Substitutions in a minibinder against Helicobacter ATP synthase subunit delta

Target sequence: MQEHVIAKKYAKALASVCNAENITQVYSIYAEINKMFAVSKFRDIVMSPIIDNTSKLAFLKSLVDITANPYAEKLLTILVKNDRIYLLPCVALELKKIINSRLNVYQATLYVKQELSQDSLLNIQDKLGRKLGTTLKVTQSIDPTLDGIKLEVTELGIEVAFLKHKFTQELQDFILKAI

Starting binder sequence: SPEEEELERELPALYGRFRRFLVRRLLRRAAGGGDDDDEEEEEEDEQEEQQMMIEFVIVRVALVVRRRRRSQ

Co-folded model of the target and the binder:
Amino acid sequence: MQEHVIAKKYAKALASVCNAENITQVYSIYAEINKMFAVSKFRDIVMSPIIDNTSKLAFLKSLVDITANPYAEKLLTILVKNDRIYLLPCVALELKKIINSRLNVYQATLYVKQELSQDSLLNIQDKLGRKLGTTLKVTQSIDPTLDGIKLEVTELGIEVAFLKHKFTQELQDFILKAI
Amino acid sequence: SPEEEELERELPALYGRFRRFLVRRLLRRAAGGGDDDDEEEEEEDEQEEQQMMIEFVIVRVALVVRRRRRSQ
């Protein structure tokens, strides 16, 4: 099984239960531990088939305060139990990718016929961010020929439109059938 | 997920609200043929209509994103 696939799975699991503050702290703890992977004596201890899990965890605790974050401690315990501590550098790399993705402010463009106030845009930005669970910046683009609303999130490749003409035609057809 | 399920319920509700709004607007225009305050009433209707369309696209984008996350 490829290391990056397993490491990605662990990083995703951690990210699913962490907020932005927690995930950043977990990464910082793992980055400190990963500096020690350059030392051969460190690798000999954490990868030893003879040293039990309790001793390996005590060793890690003596070097870095892993109890500062319960999510960091829990995942380390799982990695030690599963003989997967060698994956920690890969797990940290995948976690960094997730952190960078979350810290990037996604760009969204709202296409409107008439200009919206800044307060309205900020309200839309807040609503969209809450529904997506991310941070976004919403800007508007004014198209006087647009008969509806379009919302585009370029980084995600998403474009959604509500076209008034199509909806109005459907409603008129519905009314005519009901008569 | 609970969030995805809520969005899936929210979308038909928004569609229904917008349909009812347009029917009311059409009926008001047919009944009210007045020449006073038409500009003010039409502006209010346009603002309400725009708000509903915006909410629709927000919910739709959120649903697309949630579904993509699940399929990965």

Nothing here is measured in a lab: all structures and outcomes are computed predictions.

1. What does R66->L, in the binder's second helix, do to the starting design? Prediction: binding is about the same. The arginine hydrogen-bonds to the backbone of target K131, whereas leucine only grazes that residue. The bond appears dispensable, and the starting design remains the best design so far.

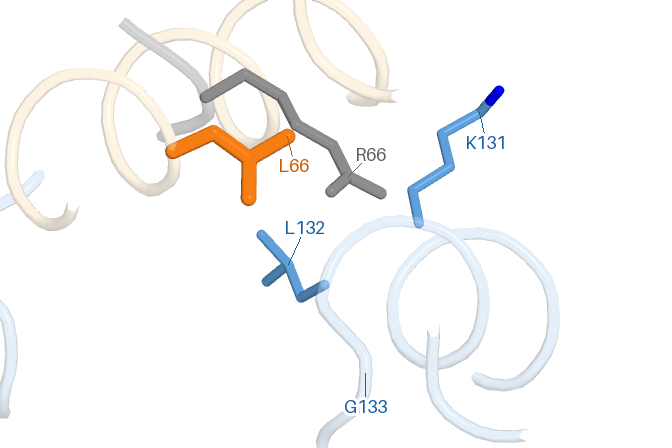
R66->L with target K131, L132 and G133; in all close-ups the old side chain is gray, the new one orange and the target's residues blue. In every panel, a dashed line is a polar contact in that particular model; the text counts only contacts that most of the models share.

2. How does F18->E, in the first helix, fare? Prediction: affinity falls, so F18 stays. Both side chains lie against target F162 and F167, and the variant adds a contact between binder L7 and target K131. The likely cost is in replacing a nonpolar ring with a charge that is poorly solvated beside two phenylalanines.

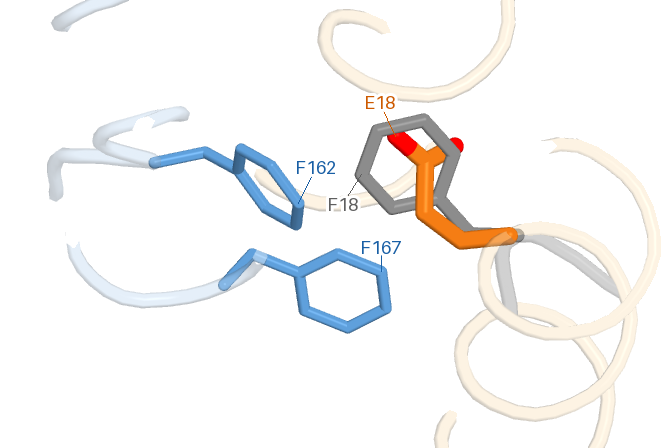
F18->E with target F162 and F167.

3. What follows from R19->L at the next position? Prediction: affinity is essentially unchanged. Arginine rests against target L171, while leucine scarcely reaches it. Neither the charge nor close packing seems necessary here, and R19 is retained.

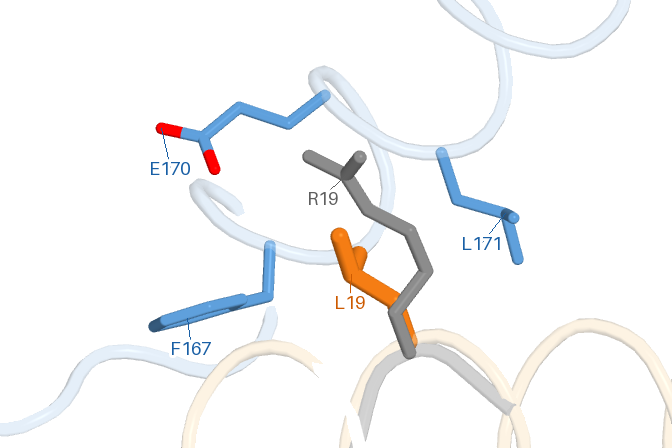
R19->L with target F167, E170 and L171.

4. And R19->A? Prediction: again there is no real change, and the substitution is set aside. Even alanine contacts target L171, which suggests that the far end of the arginine contributes little.

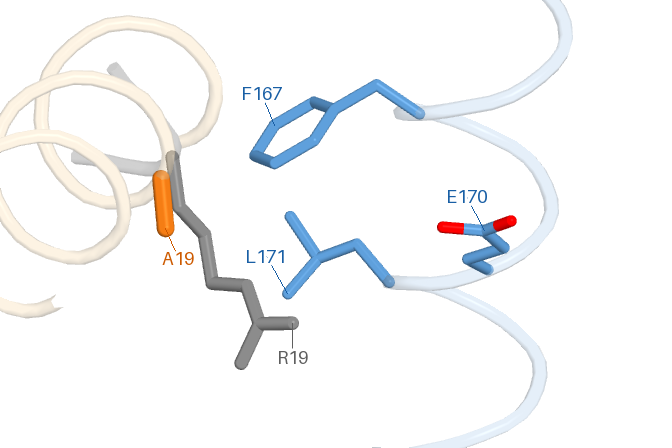
R19->A with target F167, E170 and L171.

5. What if R19->A is combined with V59->F and R68->L, both in the second helix? Prediction: the variant binds worse and is dropped. A19 still meets target L171, but binder L22 no longer does. F59 lacks the valine's contact with target K131, and L68 stays against target I158 without the arginine's hydrogen bond to the L156 backbone. Since R19->A is neutral alone, suspicion falls on the other two, which this trial cannot separate.

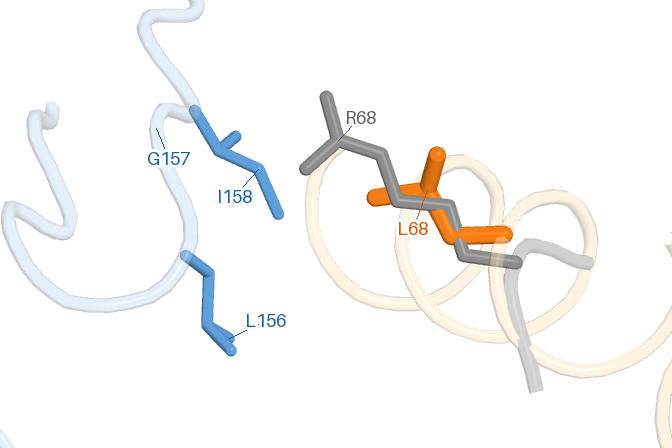
R68->L with target L156, G157 and I158.

6. How does an aromatic side chain, R19->Y, compare? Prediction: binding holds level. Tyrosine reaches target I175 as well as L171. Binder Y15 also gains L171, while binder L22 loses target F167. Position 19 seems to tolerate very different sizes without rewarding any, so the arginine stays.

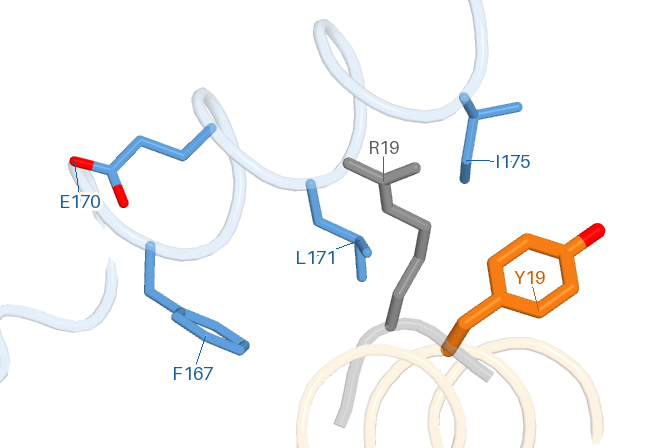
R19->Y with target F167, E170, L171 and I175.

7. What do E10->N in the first helix and V59->L and R66->E in the second do together? Prediction: they impair binding and are not kept. All three loosen the hold on target K131: E10's salt bridge disappears, L59 only skims the lysine, and E66 gives up the backbone hydrogen bond. A new contact between binder V61 and target L132 does not compensate. That bond proves dispensable in trial 1, so the salt bridge or V59 may matter more, though no substitution is isolated.

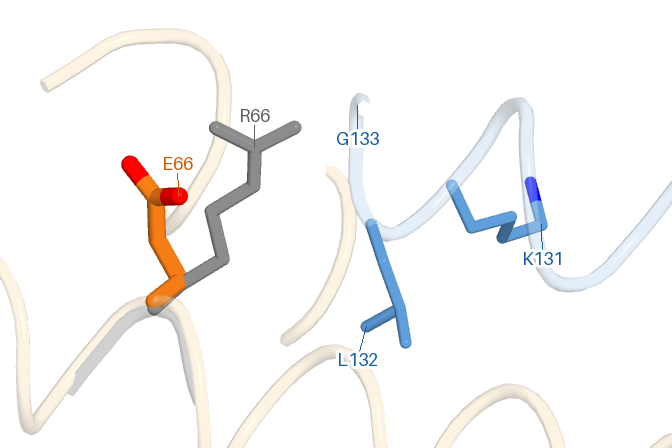
R66->E with target K131, L132 and G133.

8. Does V61->I, in the second helix, make a difference? Prediction: affinity is much the same. Valine sits among target L151, I158 and V160; isoleucine keeps these and adds V153, while binder V65 picks up target L156. This hydrophobic patch accommodates an extra carbon but seems well served by valine, which is retained.

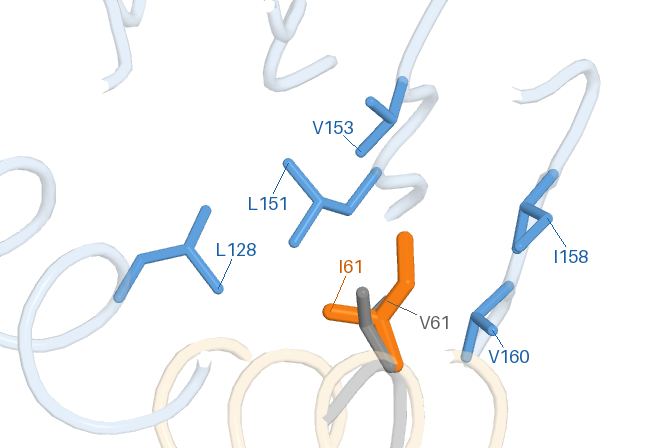
V61->I with target L128, L151, V153, I158 and V160.

9. What about the reverse exchange nearby, I58->V? Prediction: binding is comparable. The shorter side chain loses target I124 but keeps L128 and K131, so reaching I124 from here appears optional. I58 remains.

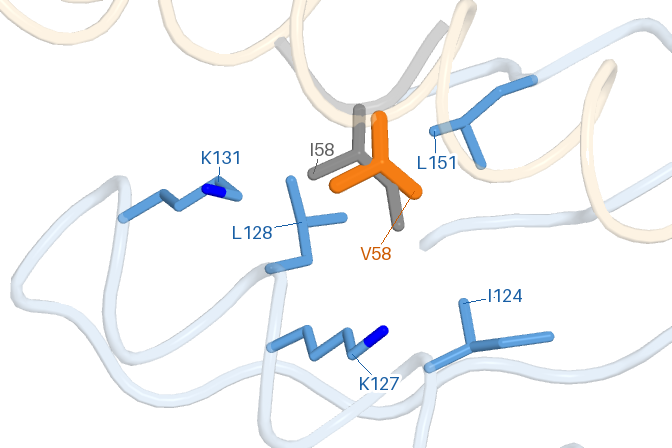
I58->V with target I124, K127, L128, K131 and L151.

10. How does the second helix take Q50->Y, I54->D and A62->L together? Prediction: binding is far weaker, and the variant is discarded. It cannot be placed reliably on the target, so its contacts are unknown. In the starting design, Q50 meets target I149, I54 lies against I124 and I149, and A62 against K131. Burying aspartate between isoleucines is a plausible cause, but either larger side chain could also clash.

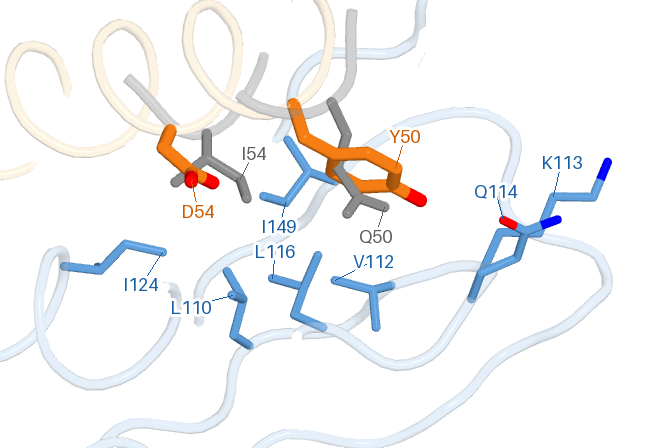
Q50->Y and I54->D with target L110, V112, Q114, L116, I124 and I149.

11. What is the effect of Y15->I in the first helix? Prediction: affinity stays about level, and Y15 is kept. Isoleucine lies against target F167 as tyrosine does, suggesting that nonpolar surface suffices without a ring or hydroxyl.

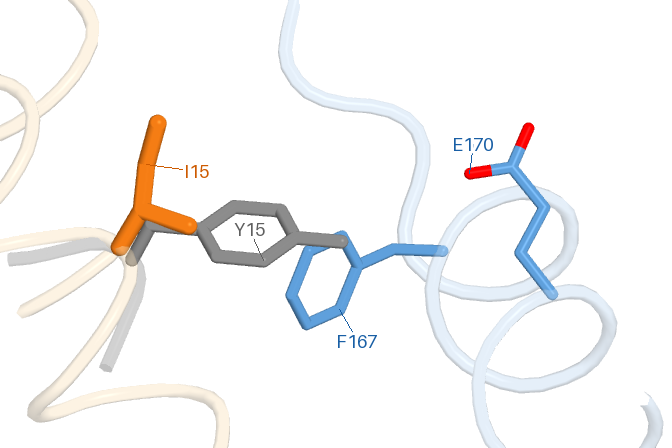
Y15->I with target F167 and E170.

12. What comes of E46->D, Q51->M and R68->Q, all in the second helix? Prediction: affinity rises, and this becomes the best design so far. Neither E46 nor Q51 has a lasting contact with the target, whereas D46 brushes target Q114 and M51 settles against I124. Q68 loses the hydrogen bond to the target L156 backbone and only grazes L156 and I158, and binder V57 loses target A161. Methionine's new hydrophobic contact is an attractive explanation, but the credit belongs to the three substitutions jointly.

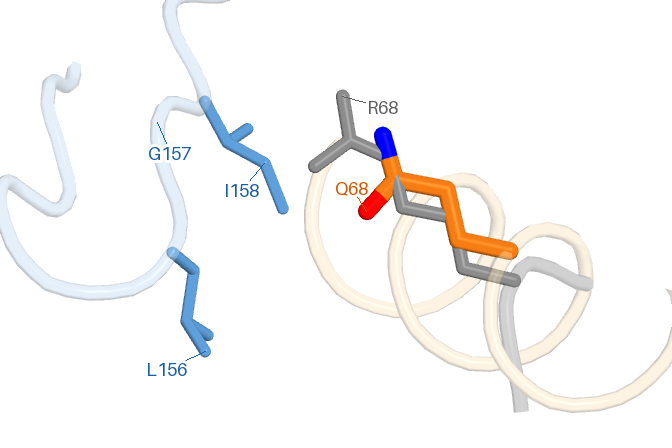
R68->Q with target L156, G157 and I158.

13. On this new background, what does E49->L in the second helix do? Prediction: affinity is lower, so E49 stays. Leucine still lies against target K164 but cannot form the glutamate's salt bridge. Binder Q50 also loses its contact with target V112 and its hydrogen bond to the K113 backbone. The charge pair probably helps position this stretch of helix.

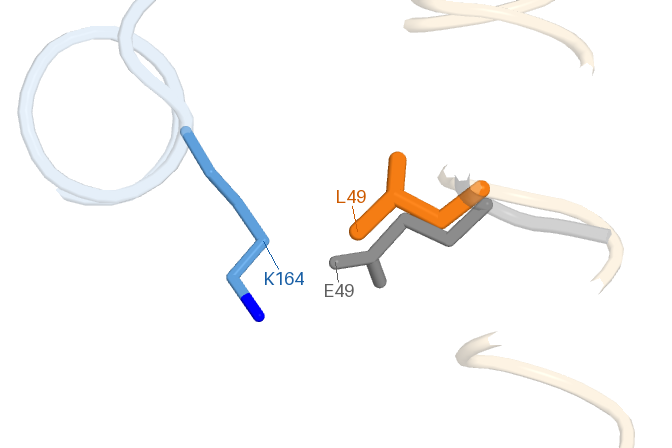
E49->L with target K164.

14. What happens with M53->R, V61->P and V64->I along the same helix? Prediction: the variant binds far worse and is not carried forward. No trustworthy bound arrangement emerges. In the best design so far, M53 lies against target G148, I149 and F162, V61 against L151, I158 and V160, and V64 against I158. Arginine would bring charge into a nonpolar site, and proline tends to break a helix; either could explain the loss, but neither is tested alone.

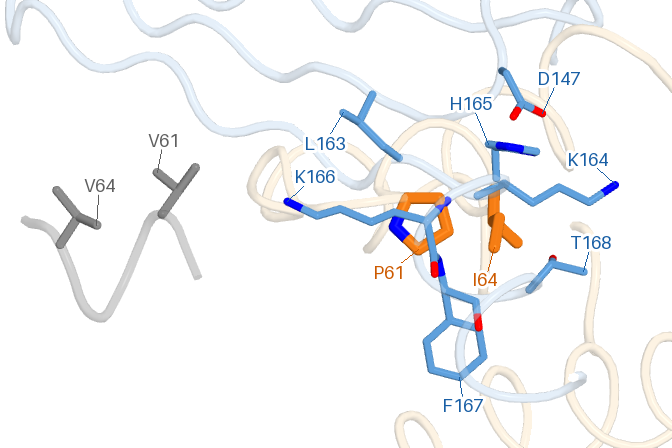
V61->P and V64->I, with the variant laid onto the earlier design's pose, shown with target D147 and L163 through T168.

15. How does Q68->V fare, near the end of the second helix? Prediction: binding is effectively unchanged. Glutamine's light contact with target L156 and I158 gives way to no consistent contact, so this position seems peripheral. Q68 remains.

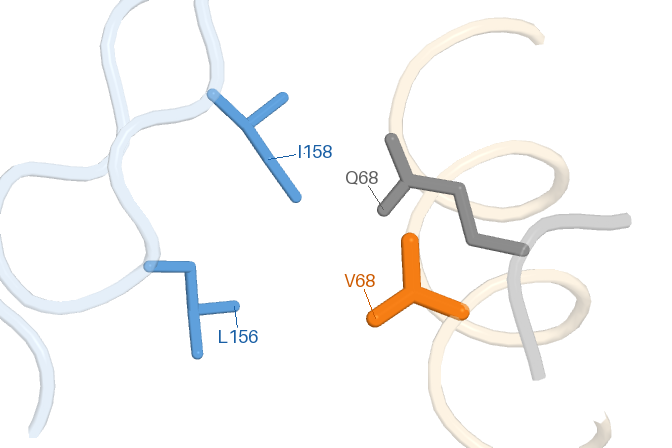
Q68->V with target L156 and I158.

16. What does F56->I do in the middle of that helix? Prediction: it improves binding, giving a new best design so far. Isoleucine meets target F162 just as phenylalanine does. Binder Y15 now reaches F162 too, while binder V57 loses target V160. The smaller side chain may let both helices fit better around F162, although the contacts do not settle the cause.

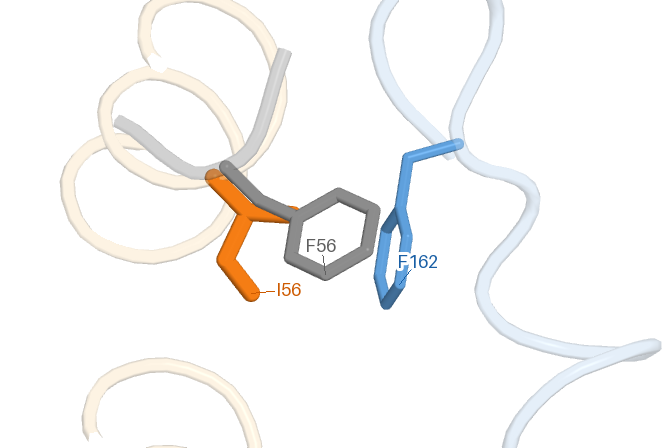
F56->I with target F162.

17. With I56 in place, what follows from R60->Q, one turn further along? Prediction: affinity is about the same, and R60 is retained. Glutamine keeps the contact with target V160 but not arginine's hydrogen bond to the A161 backbone, and binder I58 and A62 lose touch with target K131. This backbone bond, too, appears to add little.

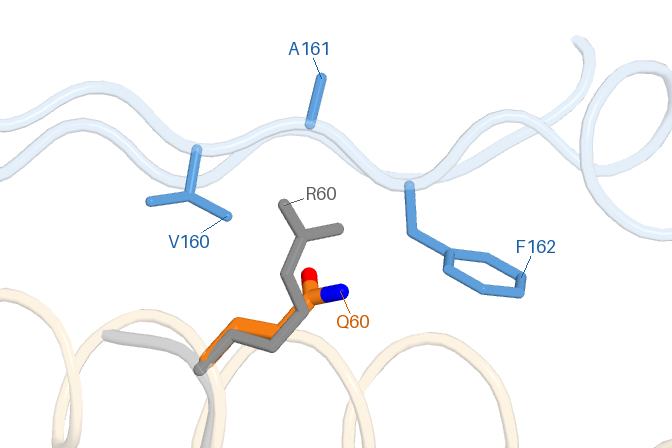
R60->Q with target V160, A161 and F162.

18. And what does I58->M do? Prediction: binding is similar, so I58 stays. Isoleucine contacts target L128 and K131; methionine keeps L128 and trades K131 for I124 and K127, while binder V57 regains target V160. Together with trial 9, this suggests that several nonpolar shapes serve equally well here.

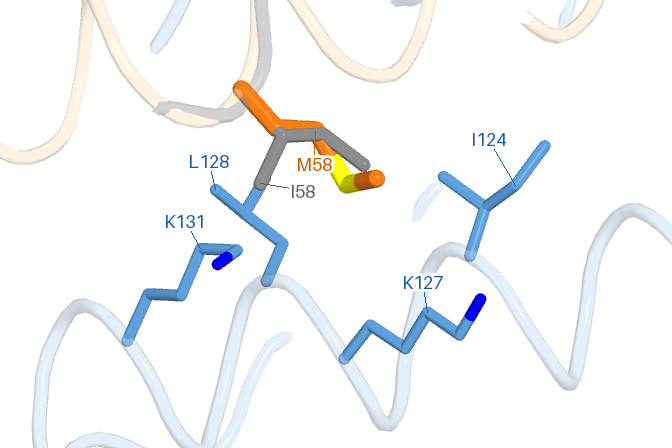
I58->M with target I124, K127, L128 and K131.

The best design overall comes from trial 16. It carries E46->D, Q51->M, F56->I and R68->Q, and is predicted to bind far better than the starting design.

Final binder sequence: SPEEEELERELPALYGRFRRFLVRRLLRRAAGGGDDDDEEEEEEDDQEEQMMMIEIVIVRVALVVRRQRRSQ

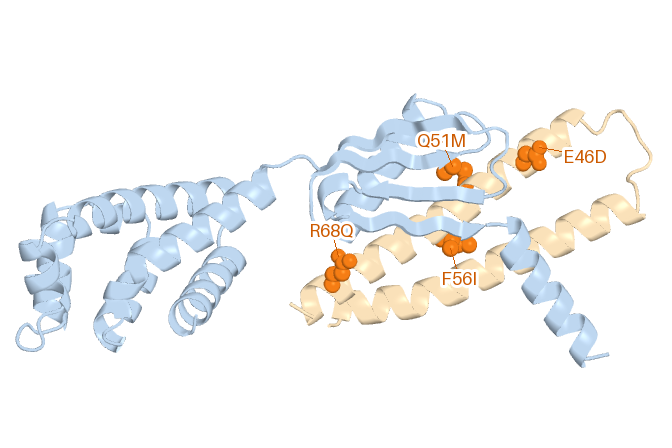
The whole final complex, with the target pale blue, the binder pale orange and the side chains that differ from the start as orange spheres.

What does this target want from a binder? The predictions favor a hydrophobic helix face, with binder M53, I54, V57, I58, V61, V64 and V65 covering target I124, L128, L132, I149, L151, I158, V160 and F162. Modest nonpolar exchanges are tolerated at 58 and 61. Around target F162 and F167, they favor phenylalanine over glutamate at binder position 18, isoleucine over phenylalanine at 56, and a nonpolar surface at 15. Methionine at 51, against target I124, is favored as part of a set with D46 and Q68.

At the edges, the predictions favor binder E49 paired with target K164 and, less certainly, E10 and V59 beside target K131. Binder positions 19, 60, 66 and 68 accept the single substitutions tried. They argue against a charge at 18 or a leucine in place of E49 and, on the evidence of combined substitutions only, against charges at 53 or 54, proline at 61, and larger side chains at 50, 59 or 62.